User: The target is a RES domain-containing protein.

Target sequence: MRLYRIAPERFLANLSGRGASYHDGARWNDPGHPVLYFGTSASVAMLEMGNYIPDPRLVPKDFRLGIYDVQSSAVEKIGVDELADGWDLFPPPEHTRRLGTAFLSAARNLILLVPSTAAAGIDQVAVVNPLHPDMDNVSLIDIRARIYNPRLFQGIQ

Starting nanobody, numbered sequentially: QVQLVESGGGLVQSGDSLRLSCTASGRTIRYRSLGWYRQAPGKRRELVADIDSDGSTDYADSVKGRFTISRDNTKDTVYLQMNSLKPEDTAVYYCNARDDDGFRAYWGKGTQVTVSS

This is the structural model for those sequences.
Amino acid sequence: MRLYRIAPERFLANLSGRGASYHDGARWNDPGHPVLYFGTSASVAMLEMGNYIPDPRLVPKDFRLGIYDVQSSAVEKIGVDELADGWDLFPPPEHTRRLGTAFLSAARNLILLVPSTAAAGIDQVAVVNPLHPDMDNVSLIDIRARIYNPRLFQGIQ
Amino acid sequence: QVQLVESGGGLVQSGDSLRLSCTASGRTIRYRSLGWYRQAPGKRRELVADIDSDGSTDYADSVKGRFTISRDNTKDTVYLQMNSLKPEDTAVYYCNARDDDGFRAYWGKGTQVTVSS
């Protein structure tokens, strides 16, 4: 499986899961749970970031697309049909945080696939447990500086 | 949830200096990259200066040598020292904070800087 994230280049090799989401919580974790968030495609990673920085030309120069290889079958999934209304609201609701925290605490699987908020729940985000033994099978295999094609902005300023 | 409040904007003359501040509330800036952006009337917003959580900085070519970004994690504040101001620097200046682990970012409401000739 290939996973993707956009972050400052120096963080792309950091797989500890002890970043801002660990300290503050996020949509799929309460504070204090080591966690990593990835898109299941480069497009998902870009669209998830687009909820906050909608013009990719505003992204700082040190941000890169990280491409990760994951060799594990320890994967579980939550479909959009299993979620209460409002799962995609901001700020993130408690019920998605509880689901992700339960996944992280159970430590049965490496990856929880959840609906992405960026594409009506059709595409997926990967919630990864950095404390799972199969984390040894996750590796950063490529880093890309050019996240978007400049042609996207032809015809607009 | 992080809320960002800019201050220090105003009307100054060409060649003057100005210091902008952006203070975060609700959460610490320690685990975040911070940046100043600006938007002049009729122009798109542009990145001016950026400082990551380890203190590494980057600047737009148009401000290099004149502007300095800095951060004080104990006050949850990022600064933009703007020296040798030009009329071309006239804009609304926005603070932006980005989580170090990827997807989330936060915007301030902006502060006006006007540089008269």

Advisor: Every structure and outcome here is computed, and none has been measured.

User: What happens with R32K in the nanobody's CDR1?

Advisor: It underperforms the starting design in silico by a wide margin. R32 forms a salt bridge with the target's helical D24, and so does K32, so the contacts don't explain the drop. Arginine's longer reach and broad guanidinium group may matter beyond charge alone.

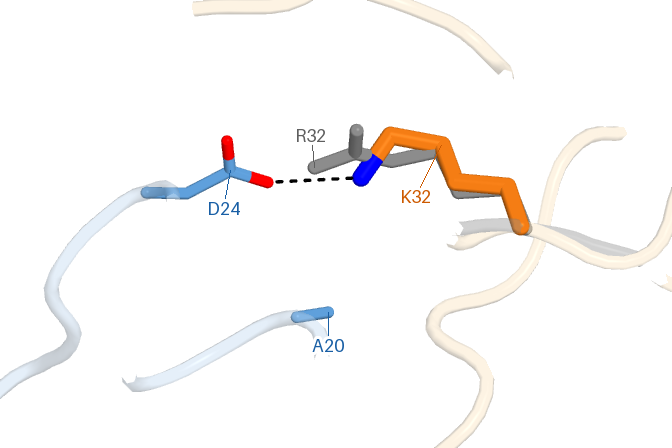
R32K near the target's A20 and D24, with the old side chain gray, the new one orange and target residues blue. In every panel, a dashed line is a polar contact in that particular model; the text goes by what most predictions agree on, which may be fewer bonds.

User: How about R32S in CDR1, D58N in CDR2 and F103M in CDR3?

Advisor: This candidate falls far below the parent in silico, and no reliable binding pose emerges. In the parent, R32 pairs with the target's D24, D58 grazes its K61, and F103 rests against its F38, A45 and E48. Two charges and an aromatic ring go at once, so no single substitution can be blamed.

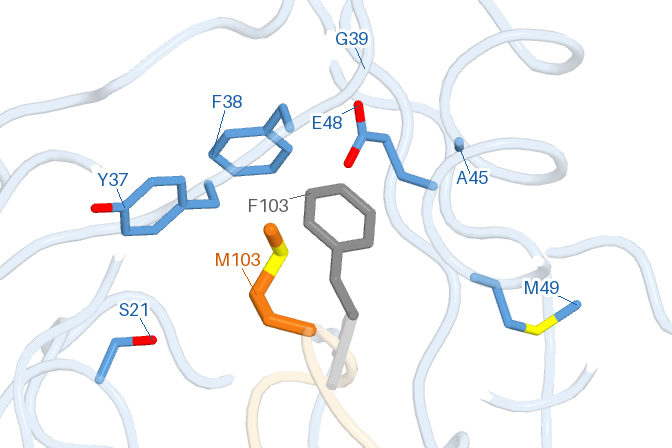
F103M with target residues including F38, A45 and E48.

User: And D54T in CDR2 with F103L?

Advisor: The pair underperforms in silico. T54 still touches the target's R10 but, being neutral, loses the salt bridge. L103 meets the target's Y37 instead of F38, A45 and E48. The binder's L47 and D50 also leave the target's P60, and its R98 leaves I53. Either the missing charge or the smaller side chain at 103 could be responsible.

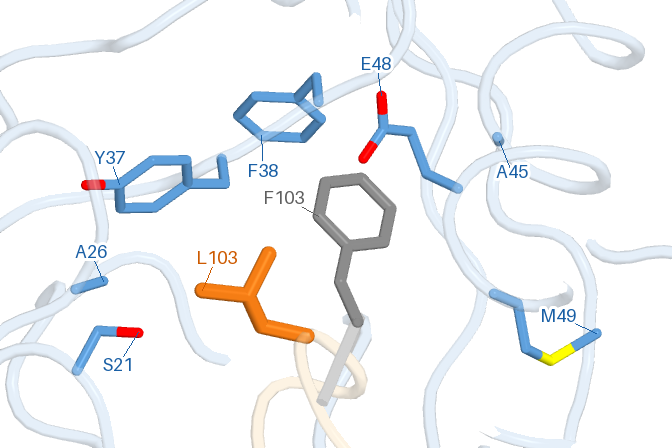
F103L with target residues including Y37, F38, A45 and E48.

User: What does F103Y do alone?

Advisor: It underperforms the parent in silico. Y103 keeps the target's E48 but loses F38 and A45, while the binder's Y31, L47 and R98 slip off A20, P60 and I53 respectively. Only a hydroxyl is added, which suggests that this site has little room for a polar tip on the ring.

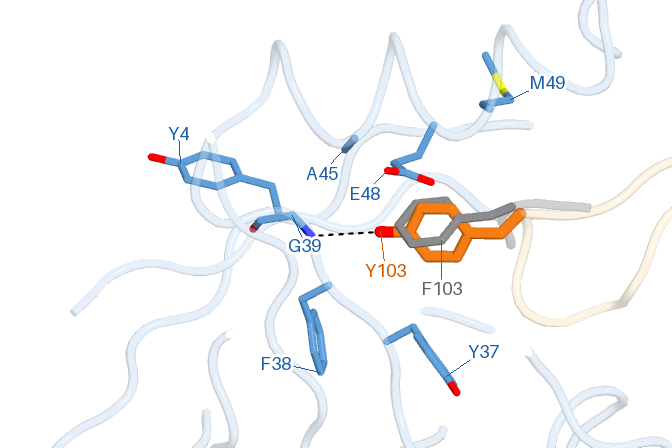
F103Y with target residues including F38, A45 and E48.

User: What about Y31D and R32W in CDR1, plus F103H?

Advisor: In silico, that combination underperforms badly and cannot be placed on the target with confidence. It removes the Y31 ring from beside the target's A20 and H23, takes away D24's positive partner, and makes position 103 smaller and more polar. Any of these could contribute.

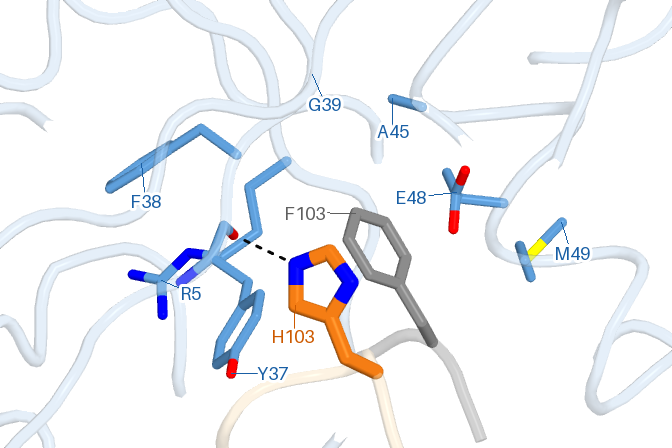
F103H with target residues including F38, A45 and E48.

User: How does D101Y in CDR3 fare?

Advisor: The candidate underperforms in silico. D101 hydrogen-bonds to the backbone of the target's A20 and S21 and to the S21 side chain. Y101 instead lies against F11 and G19 and bonds to N14. The binder's S56 gains a hydrogen bond to R10, but its D100 loses one to A20. A compact carboxylate probably suits this patch of backbone better than a bulky ring.

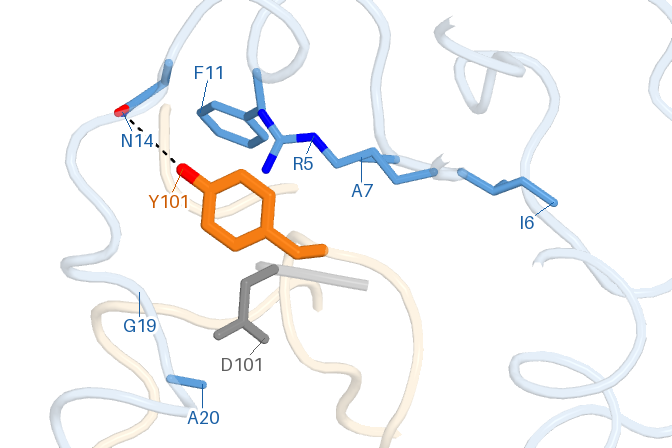
D101Y with target residues including F11, N14, G19 and A20.

User: Suppose D101S is combined with A105V, also in CDR3.

Advisor: The result is a large underperformance in silico, with no dependable pose. Serine may be unable to reproduce the hydrogen bonds D101 makes to the target's A20 and S21. Valine also adds branching where A105 sits against the target's Y52 and I53, and the two effects cannot be separated.

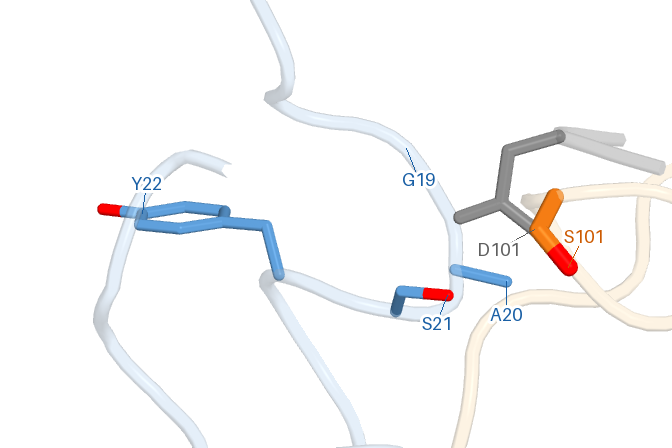
D101S laid onto the parent's pose, beside the target's G19, A20, S21 and Y22.

User: And A105V with D58E?

Advisor: This also underperforms heavily in silico. E58, like D58, only brushes the target's K61, while V105 keeps I53 but trades Y52 for F63. The binder's R98 gains a salt bridge to D62 and its R104 a hydrogen bond to S21. However, its Y37 loses a hydrogen bond to the L58 backbone, Y31 leaves A20, and L47 leaves P60. Valine's bulk may shift the interface, though it is not tested alone.

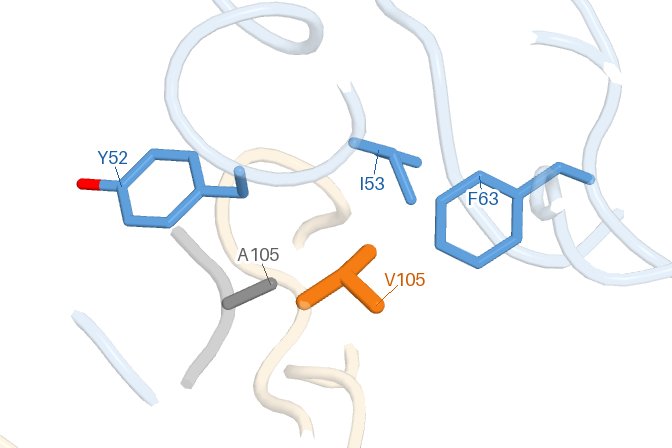
A105V beside the target's Y52, I53 and F63.

User: What comes of R104T in CDR3?

Advisor: It outperforms the parent in silico and is carried forward. R104 touches the target's A26 and Y52 and bonds to the G25 backbone, whereas T104 sits against Y52 and F90. Nearby, the binder's R98 exchanges I53 and P60 for M49 and a hydrogen bond to the I6 backbone, its F103 reaches V125, and its A105 leaves Y52. A neutral side chain may suit these aromatic neighbors better, letting CDR3 resettle.

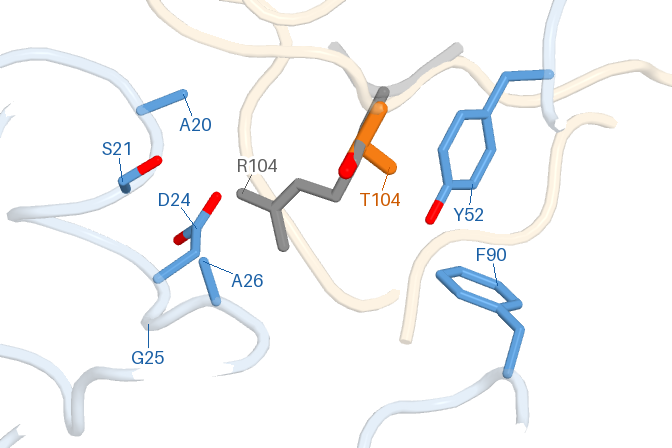
R104T with target residues including G25, A26, Y52 and F90.

User: On that parent, what about D52G in CDR2 and D100E in CDR3?

Advisor: Together they outperform it in silico, giving a new parent. D52 forms a salt bridge with the target's R10 but also sits near the like-charged D62. Glycine removes both interactions and hardly reaches R10. Meanwhile, D100's contact with F11 and bond to the A20 backbone give way to E100 touching P8 and pairing with R10. The pair seems to keep an acid on R10 while easing repulsion, though neither substitution is isolated.

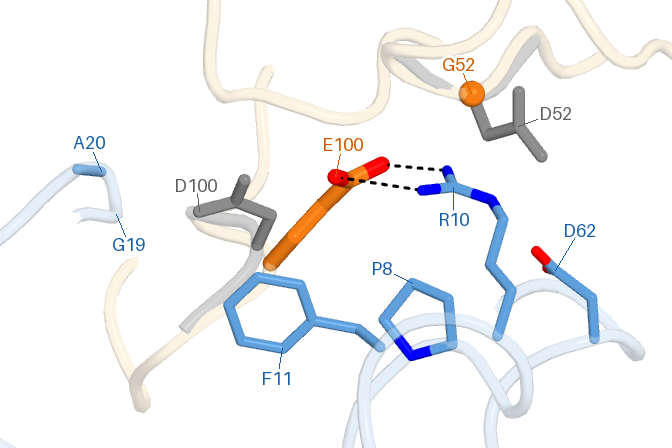
D100E and D52G with target residues including P8, R10, F11 and D62.

User: How do R27N in CDR1, D54E and T104Y do?

Advisor: This candidate outperforms in silico and becomes the parent. N27 stays against the target's D24 but lacks the arginine's bond to the G25 backbone, and E54 preserves the salt bridge to R10. Y104 keeps Y52 and F90, adds A26 and P92, and hydrogen-bonds to the backbone of the target's R27. The binder's A105 regains Y52, while its F103 loses A45. A ring filling this aromatic and proline-lined surface is a plausible cause, but the substitutions arrive together.

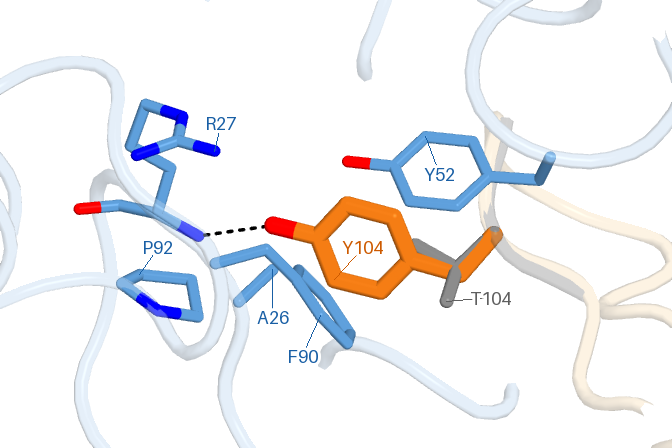
T104Y among the target's A26, R27, Y52, F90 and P92.

User: What about S33L in CDR1 with F103I?

Advisor: They underperform sharply in silico, leaving no trustworthy pose. In the parent, the small S33 touches the target's F63, and F103 fits among its F38, E48, Y52 and V125. Leucine may crowd the first site, or branched isoleucine may fill the second poorly.

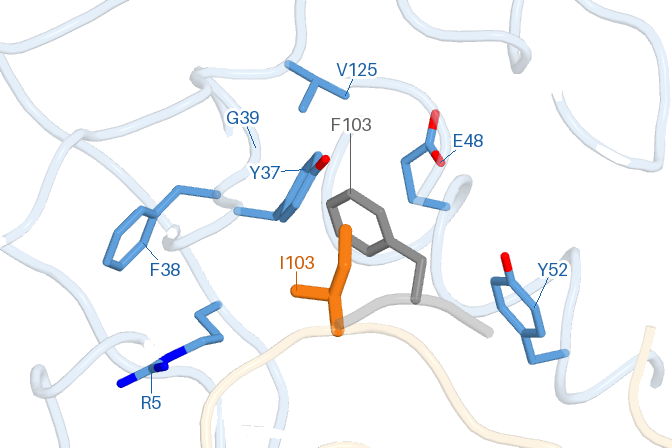
F103I with target residues including F38, E48, Y52 and V125.

User: What if E54D restores the original residue?

Advisor: It roughly matches the parent in silico, and E54 stays. Either acid forms the salt bridge with the target's R10, and the binder's R44 loses a bond to the Q157 backbone at no evident cost. This suggests that D54E contributed little to the earlier gain.

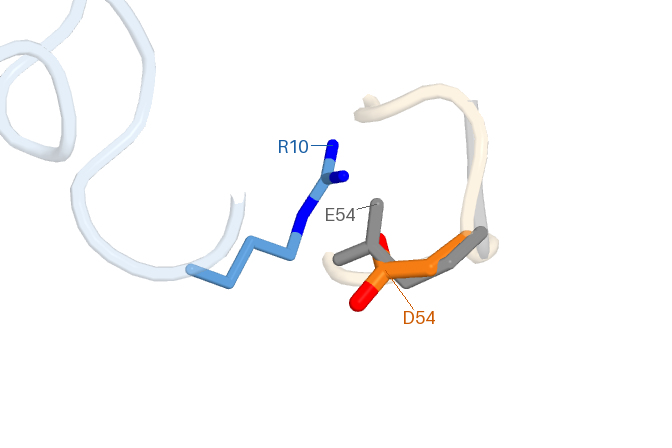
E54D beside the target's R10.

User: And G52N and S53R in CDR2, with A105L?

Advisor: The parent far outperforms this candidate in silico. N52, like glycine, scarcely meets the target's R10. R53 loses serine's hydrogen bond to R10 and brings a like charge near it. L105 retains Y52 and I53, and the binder's W107 gains P54, but its S33, R44 and L47 lose their interactions with F63, Q157 and P60 respectively. Repulsion, extra bulk or both may be at work.

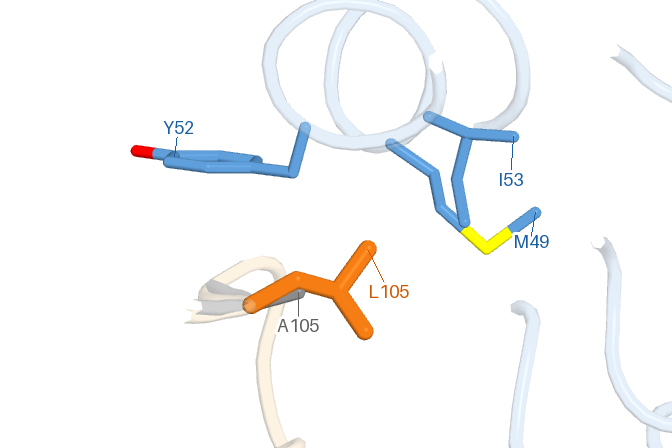
A105L beside the target's M49, Y52 and I53.

User: What does Y31L do alone?

Advisor: It underperforms severely in silico, and the prediction settles on no convincing pose. In the parent, Y31 lies against the target's A20 and H23 and hydrogen-bonds to H23. Leucine is hydrophobic but has neither the flat ring nor the hydroxyl, so one or both appear important.

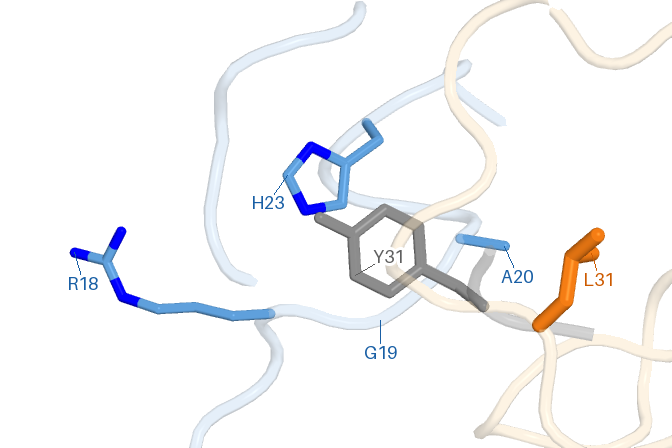
Y31L beside the target's R18, G19, A20 and H23.

User: How about T28H in CDR1?

Advisor: It performs about level with the parent in silico and is not kept. Threonine and histidine both merely skim the target's D24, so this position probably lies at the edge of the interface.

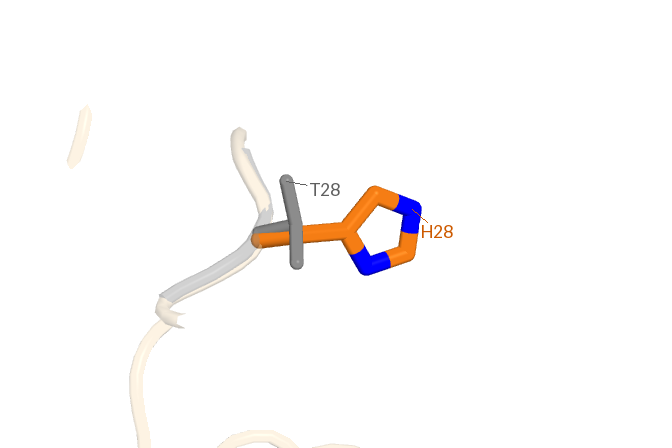
T28H, with no target residue close enough to be drawn.

User: Which design comes out best, and what does this target want from a binder?

Advisor: The best carries R27N, D52G, D54E, D100E and R104Y. It far outperforms the starting design in silico, with a confidently predicted interface.

Final sequence: QVQLVESGGGLVQSGDSLRLSCTASGNTIRYRSLGWYRQAPGKRRELVADIGSEGSTDYADSVKGRFTISRDNTKDTVYLQMNSLKPEDTAVYYCNARDEDGFYAYWGKGTQVTVSS

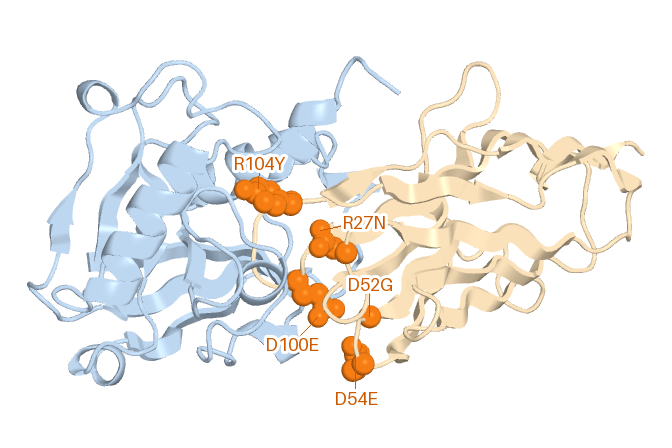
The final complex, with the target pale blue, the binder pale orange and side chains that differ from the start as orange spheres.

The predictions favor aromatic residues at the binder's 31, 103 and 104: tyrosine at 31 against the target's A20 and H23, phenylalanine at 103 among F38, E48, Y52 and V125, and tyrosine at 104 across Y52, F90 and P92. The evidence is firmest at 31 and 103, where single substitutions underperform.

For polar contacts, they favor the binder's R32 opposite the target's D24, its D101 against A20 and S21, and acids at 54 and 100 around R10, with either acid serving at 54. Glycine at 52, tested only with E100, avoids a like charge near D62. The framework's Y37, L47 and W107, never varied, cover the target's L58 and P60.

The predictions disfavor lysine at 32, leucine at 31, and tyrosine at 101 or 103. Larger side chains at 33 and 105 and arginine at 53 also look risky, although they appear only alongside other substitutions.